# A helical minibinder against a Mesorhizobium TIR domain

A phenylalanine on one of the target's helices, followed closely by a lysine and a glutamate, gave this site a distinctive mix of aromatic surface and charge. The target was a TIR domain-containing protein from an unclassified Mesorhizobium, and the binder was a 75-residue design with three helices.

Target sequence: MLGDVFINYRRQTDSGVAGRVYDNLNRALPDASIFMDVDKLNPGDDFEVALARSLASCKIMLAIVGPQWAALTDEQGQVRLESPDDFVRKEIRTALQAGVRVIPVLVNGASMPKKSALPPDLQDLAKRQAMEVRHERFNDDMAAIASAIASQRRGGRGSGCCTGWSR

Starting binder: NAEEVERERRAAAGSLLALFILQDAARGRPRLFRRASRLVDYLEREIQKATTADGYRRIIRELEPAIEEVARRLQ

This is the structural model for those sequences.
């Protein structure tokens, strides 16, 4: 199964809700491959090549944005998002530059940062329509996200199989 | 054609994302982390420069053995 969705998140602050999103999407979209990180892939033969091939087919990134997302600091007090080497930042940058659809997912009452609060390589993220996942409405909010993902996959395929009837 | 370029650009980006994940996992291995980091820096620049489907395919061919080497050494 090739990867369809990549979940980008801050492990330090948002791993719990990211895991719930992951589990829900696997149930709601059983034909999709949902990837978060190496720890969520089951061990198997050719795991390393399968990981690369799964991510190579990724069409959607869900960027989990918690309340601390833009302001989280490292042990030296430096804002992590301001480092070009920050893994959350460079994953989003790579997806945006490649034309992967990036959907900000606002969790735990977070708001989308303004364009001016984002580093230059992420400023296009502020243009994206965010989706909200509220704790008290989790299932309904996730159904909306799952529907948006399913709509993207259908739009890319068309219905050409029905035109193949020739007898 | 433009669809082929877009498809191969996304494929190269996905492979680079895989290398980022492995780079992060290598943080406890300083020499492996530095090797992975140099590969990331080089390949990210190559993706930014590429404009053709063949260019992206070449980058993917370089990424695959890099990913395999880092992953194997993490074991």
């Amino acid at each position: 199964m090739l990867g369809d969705v990549f979940i980008n998140y801050r492990r330090q602050t948002d791993s719990g809700v990211a895991g719930r999103v992951y589990d829900n999407l696997n149930r709601a979209l059983p034909d999709a491959s949902i990837f978060m990180d190496v720890d969520k892939l089951n061990p198997g033969d050719d795991f390393e090549v399968a990981l690369a091939r799964s991510l190579a087919s990724c069409k959607i990134m869900l960027a989990i944005v918690g309340p601390q997302w833009a302001a989280l600091t490292d042990e030296q007090g430096q804002v992590r998002l301001e480092s070009p080497d920050d893994f959350v930042r460079k994953e989003i940058r790579t997806a945006l530059q490649a034309g992967v659809r990036v959907i900000p997912v606002l969790v735990n009452g977070a708001s989308m940062p303004k364009k001016s609060a984002l580093p230059p390589d992420l400023q296009d993220l502020a243009k994206r329509q965010a989706m909200e996942v509220r704790h008290e409405r989790f299932n309904d909010d996730m159904a909306a996200i799952a529907s948006a993902i399913a709509s993207q996959r259908r739009g890319g395929r068309g219905s050409g199989c029905c035109t193949g009837w020739s007898r | 054609n433009a669809e082929e370029v877009e498809r191969e650009r996304r494929a190269a980006a996905g492979s680079l994302l895989a290398l980022f994940i492995l780079q992060d996992a290598a943080r406890g291995r300083p020499r492996l982390f530095r090797r992975a980091s140099r590969l990331v820096d080089y390949l990210e620049r190559e993706i930014q420069k590429a404009t053709t489907a063949d260019g992206y395919r070449r980058i993917i061919r370089e990424l695959e053995p890099a990913i395999e080497e880092v992953a194997r050494r993490l074991q």

All structures and effects on binding described here were computed predictions, and none was measured.

That phenylalanine was target F87. At the start, the binder's helix 1 made most of the contacts, running from target A98 and V100 past L55, T94 and E91 to F87 and R11. Each mutant carried one substitution in the binder and was compared with the reference, the best design up to that point.

## Helix 1 beside target F87 and A56

The Q23E mutant looked like a worse binder than the reference in the prediction. Binder Q23 had rested on target F87 and hydrogen-bonded to K90. The glutamate kept the ring contact and formed a salt bridge with the lysine. That pairing seems chemically sensible, so the contacts did not explain the decline. Q23 stayed.

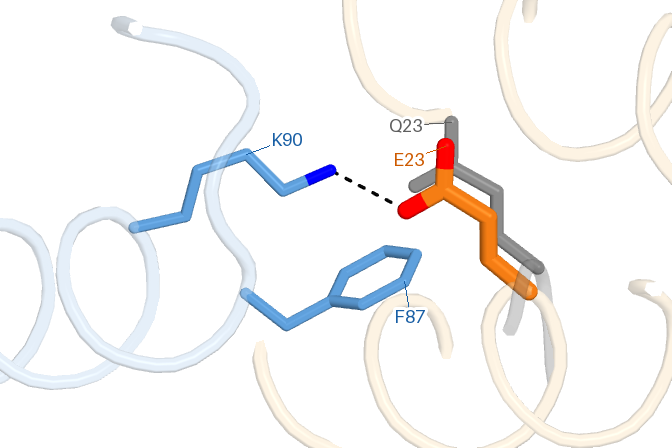
Binder Q23E beside target F87 and K90, with the old side chain gray, the new one orange and the target's residues blue. Here and below, any dashes link polar atoms that lie close in one sampled model; the discussion ignores those that don't recur across predictions.

It seemed that G14V left predicted affinity lower. Binder G14 had only grazed target L55 and A56, whereas valine packed against A56. Binder R9 gained a hydrogen bond to the backbone of target Q97, and binder A13 and L17 reached target A98 and M61, respectively. However, binder R10 lost target V100, and binder F20 lost target E91. A branched side chain may have been too bulky here, and it was not kept.

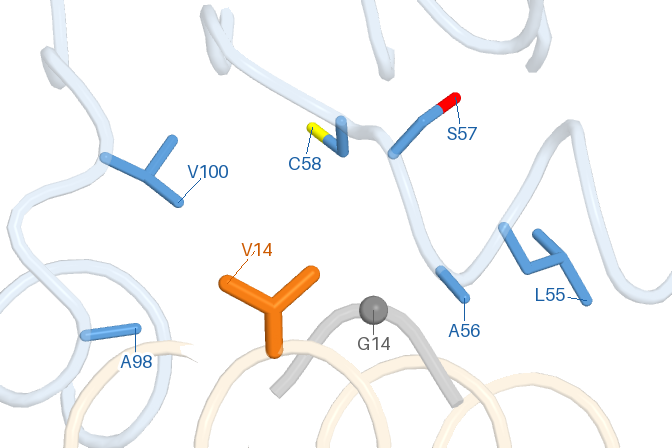
Binder G14V with target L55, A56, S57, C58, A98 and V100.

With S15W, computed affinity held about steady. The serine had scarcely reached target A56, while the tryptophan spread over V49, A52 and R53. There was evidently room for a large ring, but the added contact brought no clear benefit, and the reference was unchanged.

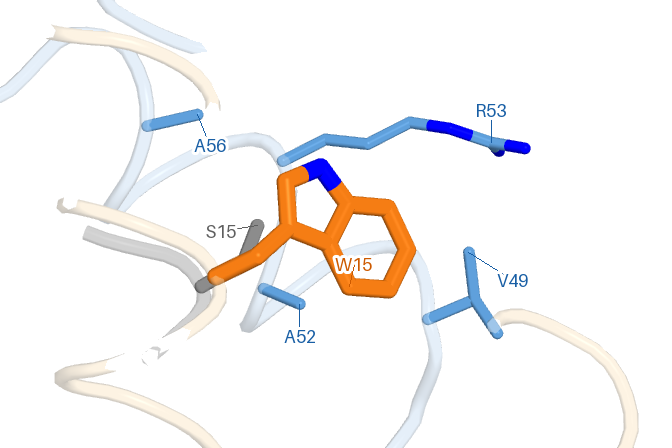
Binder S15W with target V49, A52, R53 and A56.

The G14S mutant looked like a better binder in the model and became the reference. Serine made only light contact with target L55, A56 and A98, but the pose shifted. Binder R9, A13 and L17 gained the same contacts as with valine, R10 and F20 lost the same ones, and binder I21 also left target F35. Those shared changes could not explain the opposite outcomes. Serine may have steadied the helix relative to glycine while fitting where valine was cramped.

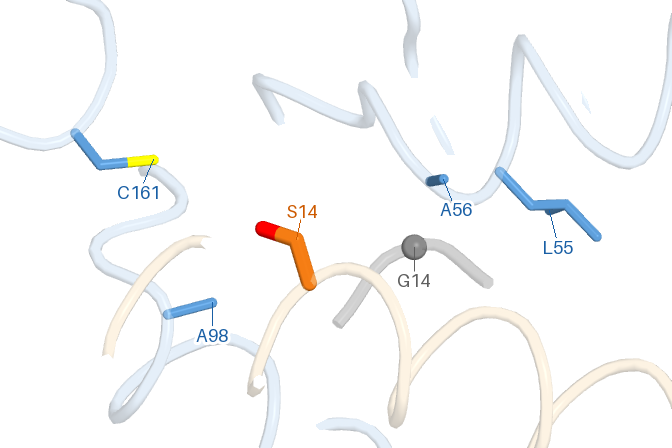
Binder G14S with target L55, A56, A98 and C161.

## The stretch facing target R11, F87 and E91

On this new background, Q23E appeared to leave predicted affinity far lower. The glutamine had still touched target F87 and hydrogen-bonded to K90, but the mutant could not be placed on the target with confidence. There were thus no reliable new contacts to interpret, and Q23 again stayed.

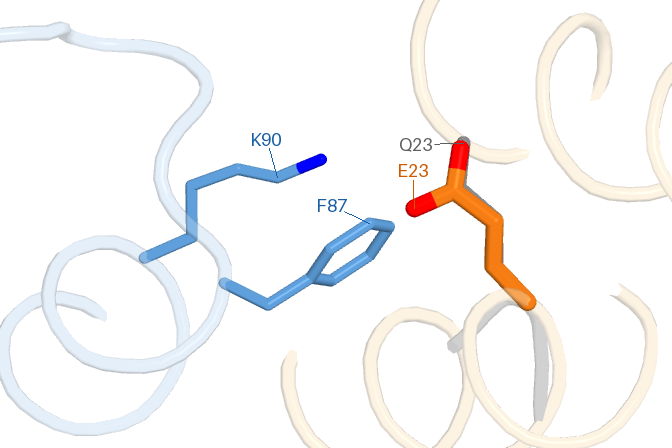
Binder Q23E, laid onto the earlier design's pose, with target F87 and K90.

When I21L was introduced, modelled affinity fell sharply. Isoleucine had packed against target F6, L55 and E91, and leucine kept F6 and E91 but missed L55. The two side chains have the same size and branch at different carbons, which suggested that this hydrophobic patch was sensitive to shape. I21 was retained.

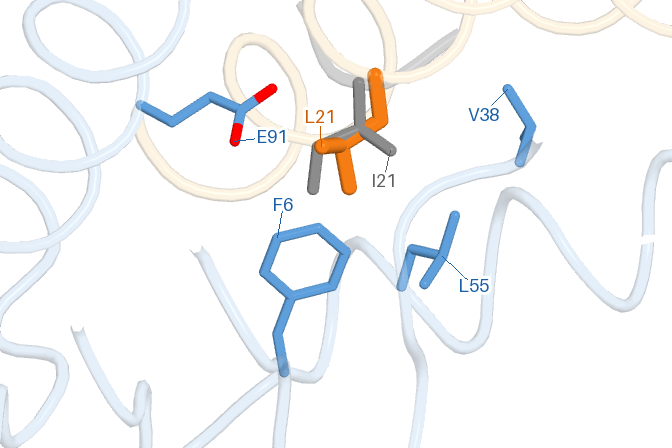
Binder I21L with target F6, V38, L55 and E91.

The R27E mutant looked like a far worse binder in the prediction. Binder R27 had lain against target F87, close to the like charge of target R11, so reversing its charge might have been expected to help. Yet glutamate hardly reached F87 and made no salt bridge with R11. Binder L17 also lost target M61, and binder I67 lost target A52. The long arginine's packing probably outweighed the repulsion, and it stayed.

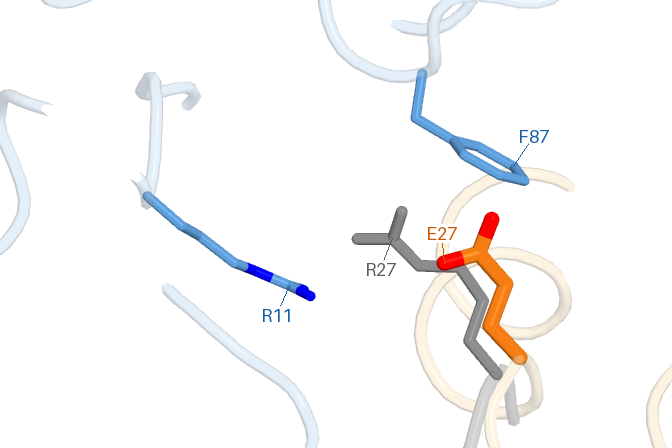
Binder R27E with target R11 and F87.

D24P, it seemed, left predicted affinity much lower. Binder D24 had formed a salt bridge with target R11 and packed on F87, although it lay near the like charge of target E91. With proline, no reliable pose emerged. Proline removes the charge and cannot donate a helical backbone hydrogen bond, and either could have contributed. It was dropped.

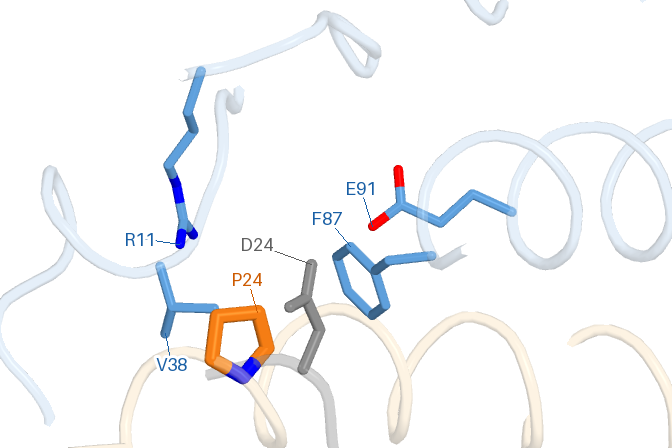
Binder D24P with target R11, V38, F87 and E91.

With D24W, computed affinity also fell steeply, and the placement was again uncertain. Tryptophan is compatible with a helix, but it is bulky and cannot form a salt bridge with target R11. Together, the two mutants suggested that a small acidic side chain suited this spot, and D24 remained.

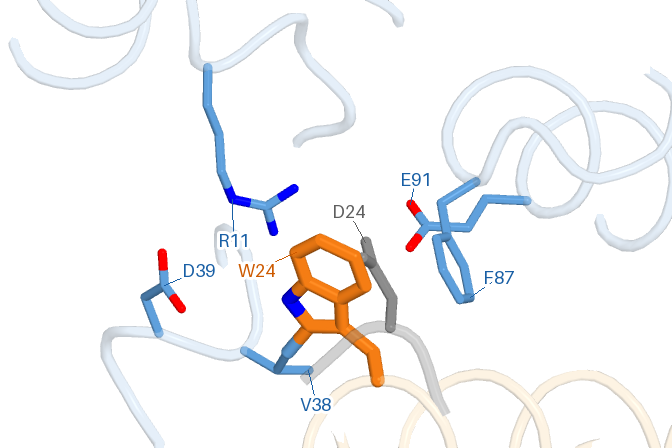
Binder D24W with target R11, V38, D39, F87 and E91.

## Along the target helix from K90 to A98

The A13E mutant was predicted to be a far worse binder than the reference. Alanine had sat against target Q97 and A98, while the glutamate version found no dependable binding position. A long, charged side chain was probably hard to accommodate so close to the target helix, and it was set aside.

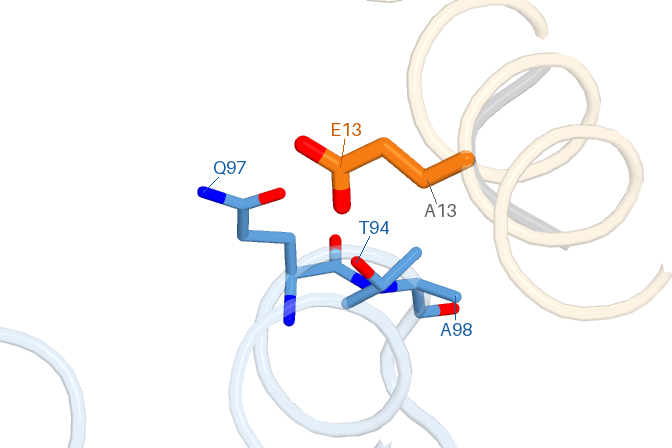
Binder A13E, laid onto the earlier design's pose, with target T94, Q97 and A98.

It appeared that F20Q left modelled affinity far lower. Binder F20 had packed against target K90 and T94, whose side chains offer nonpolar carbon despite their polar groups. Glutamine yielded no trustworthy pose, perhaps because it could not replace the ring's broad hydrophobic face. F20 stayed.

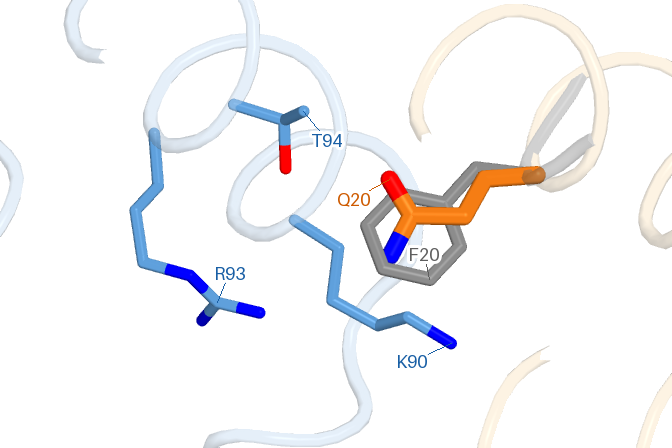
Binder F20Q, laid onto the earlier design's pose, with target K90, R93 and T94.

With A13T, predicted affinity rose, and the substitution joined G14S in the reference. Threonine touched target Q97 and A98, as alanine had, and in helix 3 binder A71 gained contact with target F47. Considered alongside A13E, this suggested room for a slightly larger neutral side chain, though not for a long acidic one.

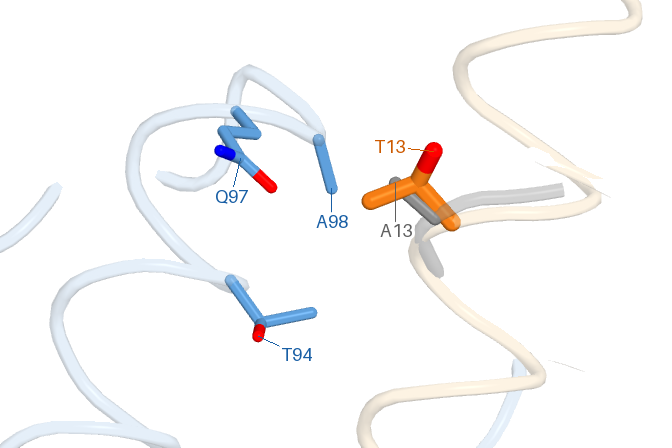
Binder A13T with target T94, Q97 and A98.

## Helices 2 and 3

The V40G mutant looked like a better binder in the model and was carried forward. Neither valine nor glycine at this helix 2 position made steady contact with the target. Elsewhere, binder L16 gained target T94, binder R27 moved from target F87 to R11, and binder S14 lost a hydrogen bond to the backbone of target A56. The effect was presumably indirect, perhaps through how the binder's helices settled together, and the contacts did not establish its cause.

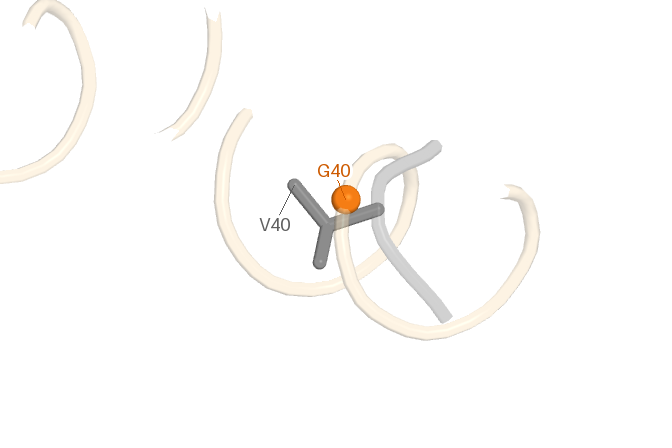
Binder V40G, with no target residue close enough to be drawn.

R72Q seemed to leave predicted affinity about where it was. In helix 3, the arginine had only brushed target E48, whereas glutamine packed against it. No salt bridge had been present to lose, and the closer contact apparently mattered little. The reference kept R72.

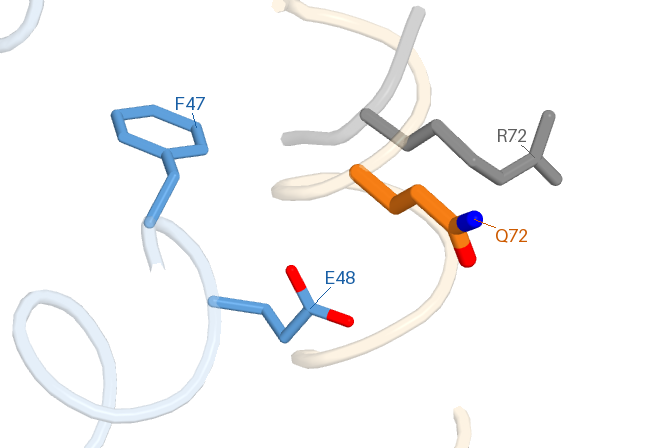
Binder R72Q with target F47 and E48.

## The middle of helix 1

When F20D was introduced, computed affinity dropped sharply. The phenylalanine had still covered target K90 and T94, and with aspartate the complex could not be modelled confidently. A possible attraction to the lysine apparently did not make up for losing the ring, so F20 stayed.

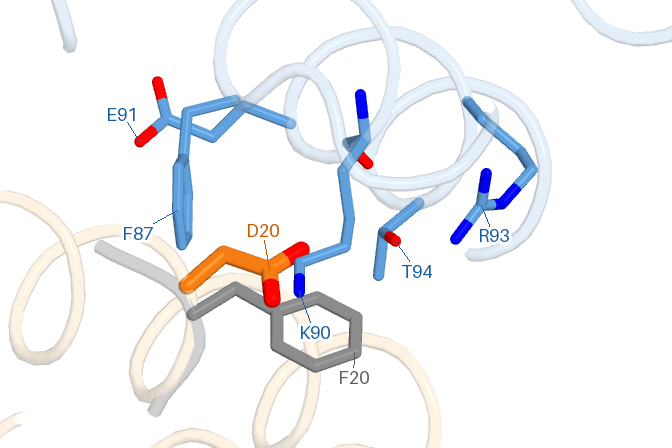
Binder F20D, laid onto the earlier design's pose, with target F87, K90, E91, R93 and T94.

The F20R mutant also looked like a far worse binder in the prediction, with no convincing pose to replace the packing on target K90 and T94. Neutral, negative and positive polar residues had now all fared poorly here. Their common loss of a hydrophobic ring was the simplest explanation, and F20 was again retained.

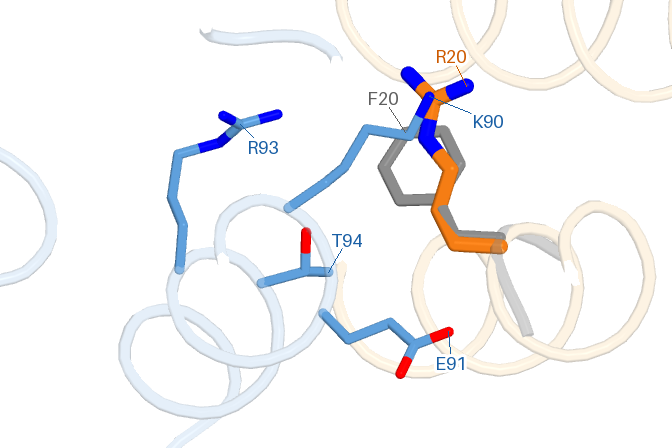
Binder F20R, laid onto the earlier design's pose, with target K90, E91, R93 and T94.

It seemed that L17Y left predicted affinity far lower. Leucine had nestled among target M61, E91, T94 and A95. The mutant took a different pose, with tyrosine against target M131. The larger, hydroxyl-bearing ring probably did not fit the original pocket, and L17 was kept.

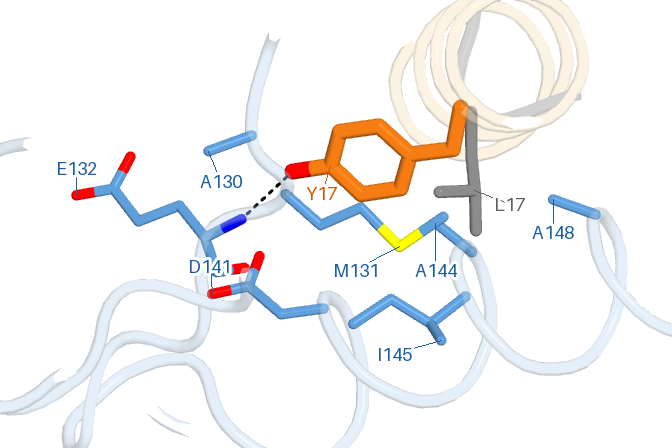
Binder L17Y, with the old binder laid onto the new pose, and target A130, M131, E132, D141, A144, I145 and A148.

With Q23E, now made on the A13T/G14S/V40G reference, modelled affinity rose, and the substitution was kept. Glutamate preserved the contact with target F87 and replaced the hydrogen bond to K90 with a salt bridge. Binder S14 now packed on target A56, binder A25 reached target D39, and binder R27 returned from target R11 to F87. The same salt bridge had accompanied a decline on the starting design, so it could not explain the gain alone. The surrounding adjustments may have made the difference.

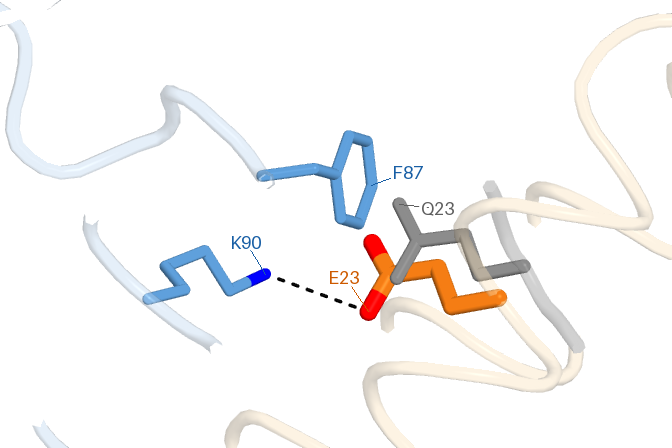
Binder Q23E with target F87 and K90.

## What the target wants from a binder

The best design, A13T/G14S/Q23E/V40G, had a confidently modelled interface and was predicted to bind far better than the start.

Final binder: NAEEVERERRAATSSLLALFILEDAARGRPRLFRRASRLGDYLEREIQKATTADGYRRIIRELEPAIEEVARRLQ

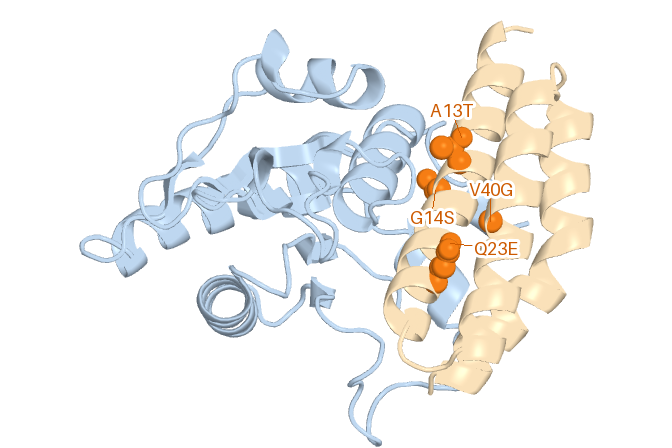
The whole final complex, with the target pale blue, the binder pale orange and the side chains that differ from the start as orange spheres.

The predictions favored an interface carried by helix 1, with closely fitted hydrophobic side chains at its center. These were binder L17 among target M61, E91, T94 and A95, binder F20 across target K90 and T94, and binder I21 against target F6. Small neutral residues suited the close approaches, with binder T13 beside target Q97 and A98 and binder S14 beside target A56.

Around target F87, the predictions favored keeping binder D24 and R27. Both packed on the ring in the final model, although the earlier salt bridge between binder D24 and target R11 was no longer seen. Binder E23, paired with target K90, was favored only once A13T and V40G had joined G14S, and G40 seemed to help indirectly. Added contact at binder positions 15 and 72 made little difference.

The predictions argued against glutamate at binder positions 13 and 27, valine at 14, tyrosine at 17, polar replacements at 20, leucine at 21, and proline or tryptophan at 24. Overall, they favored a snug fit along helix 1 over added bulk or charge pairs considered in isolation.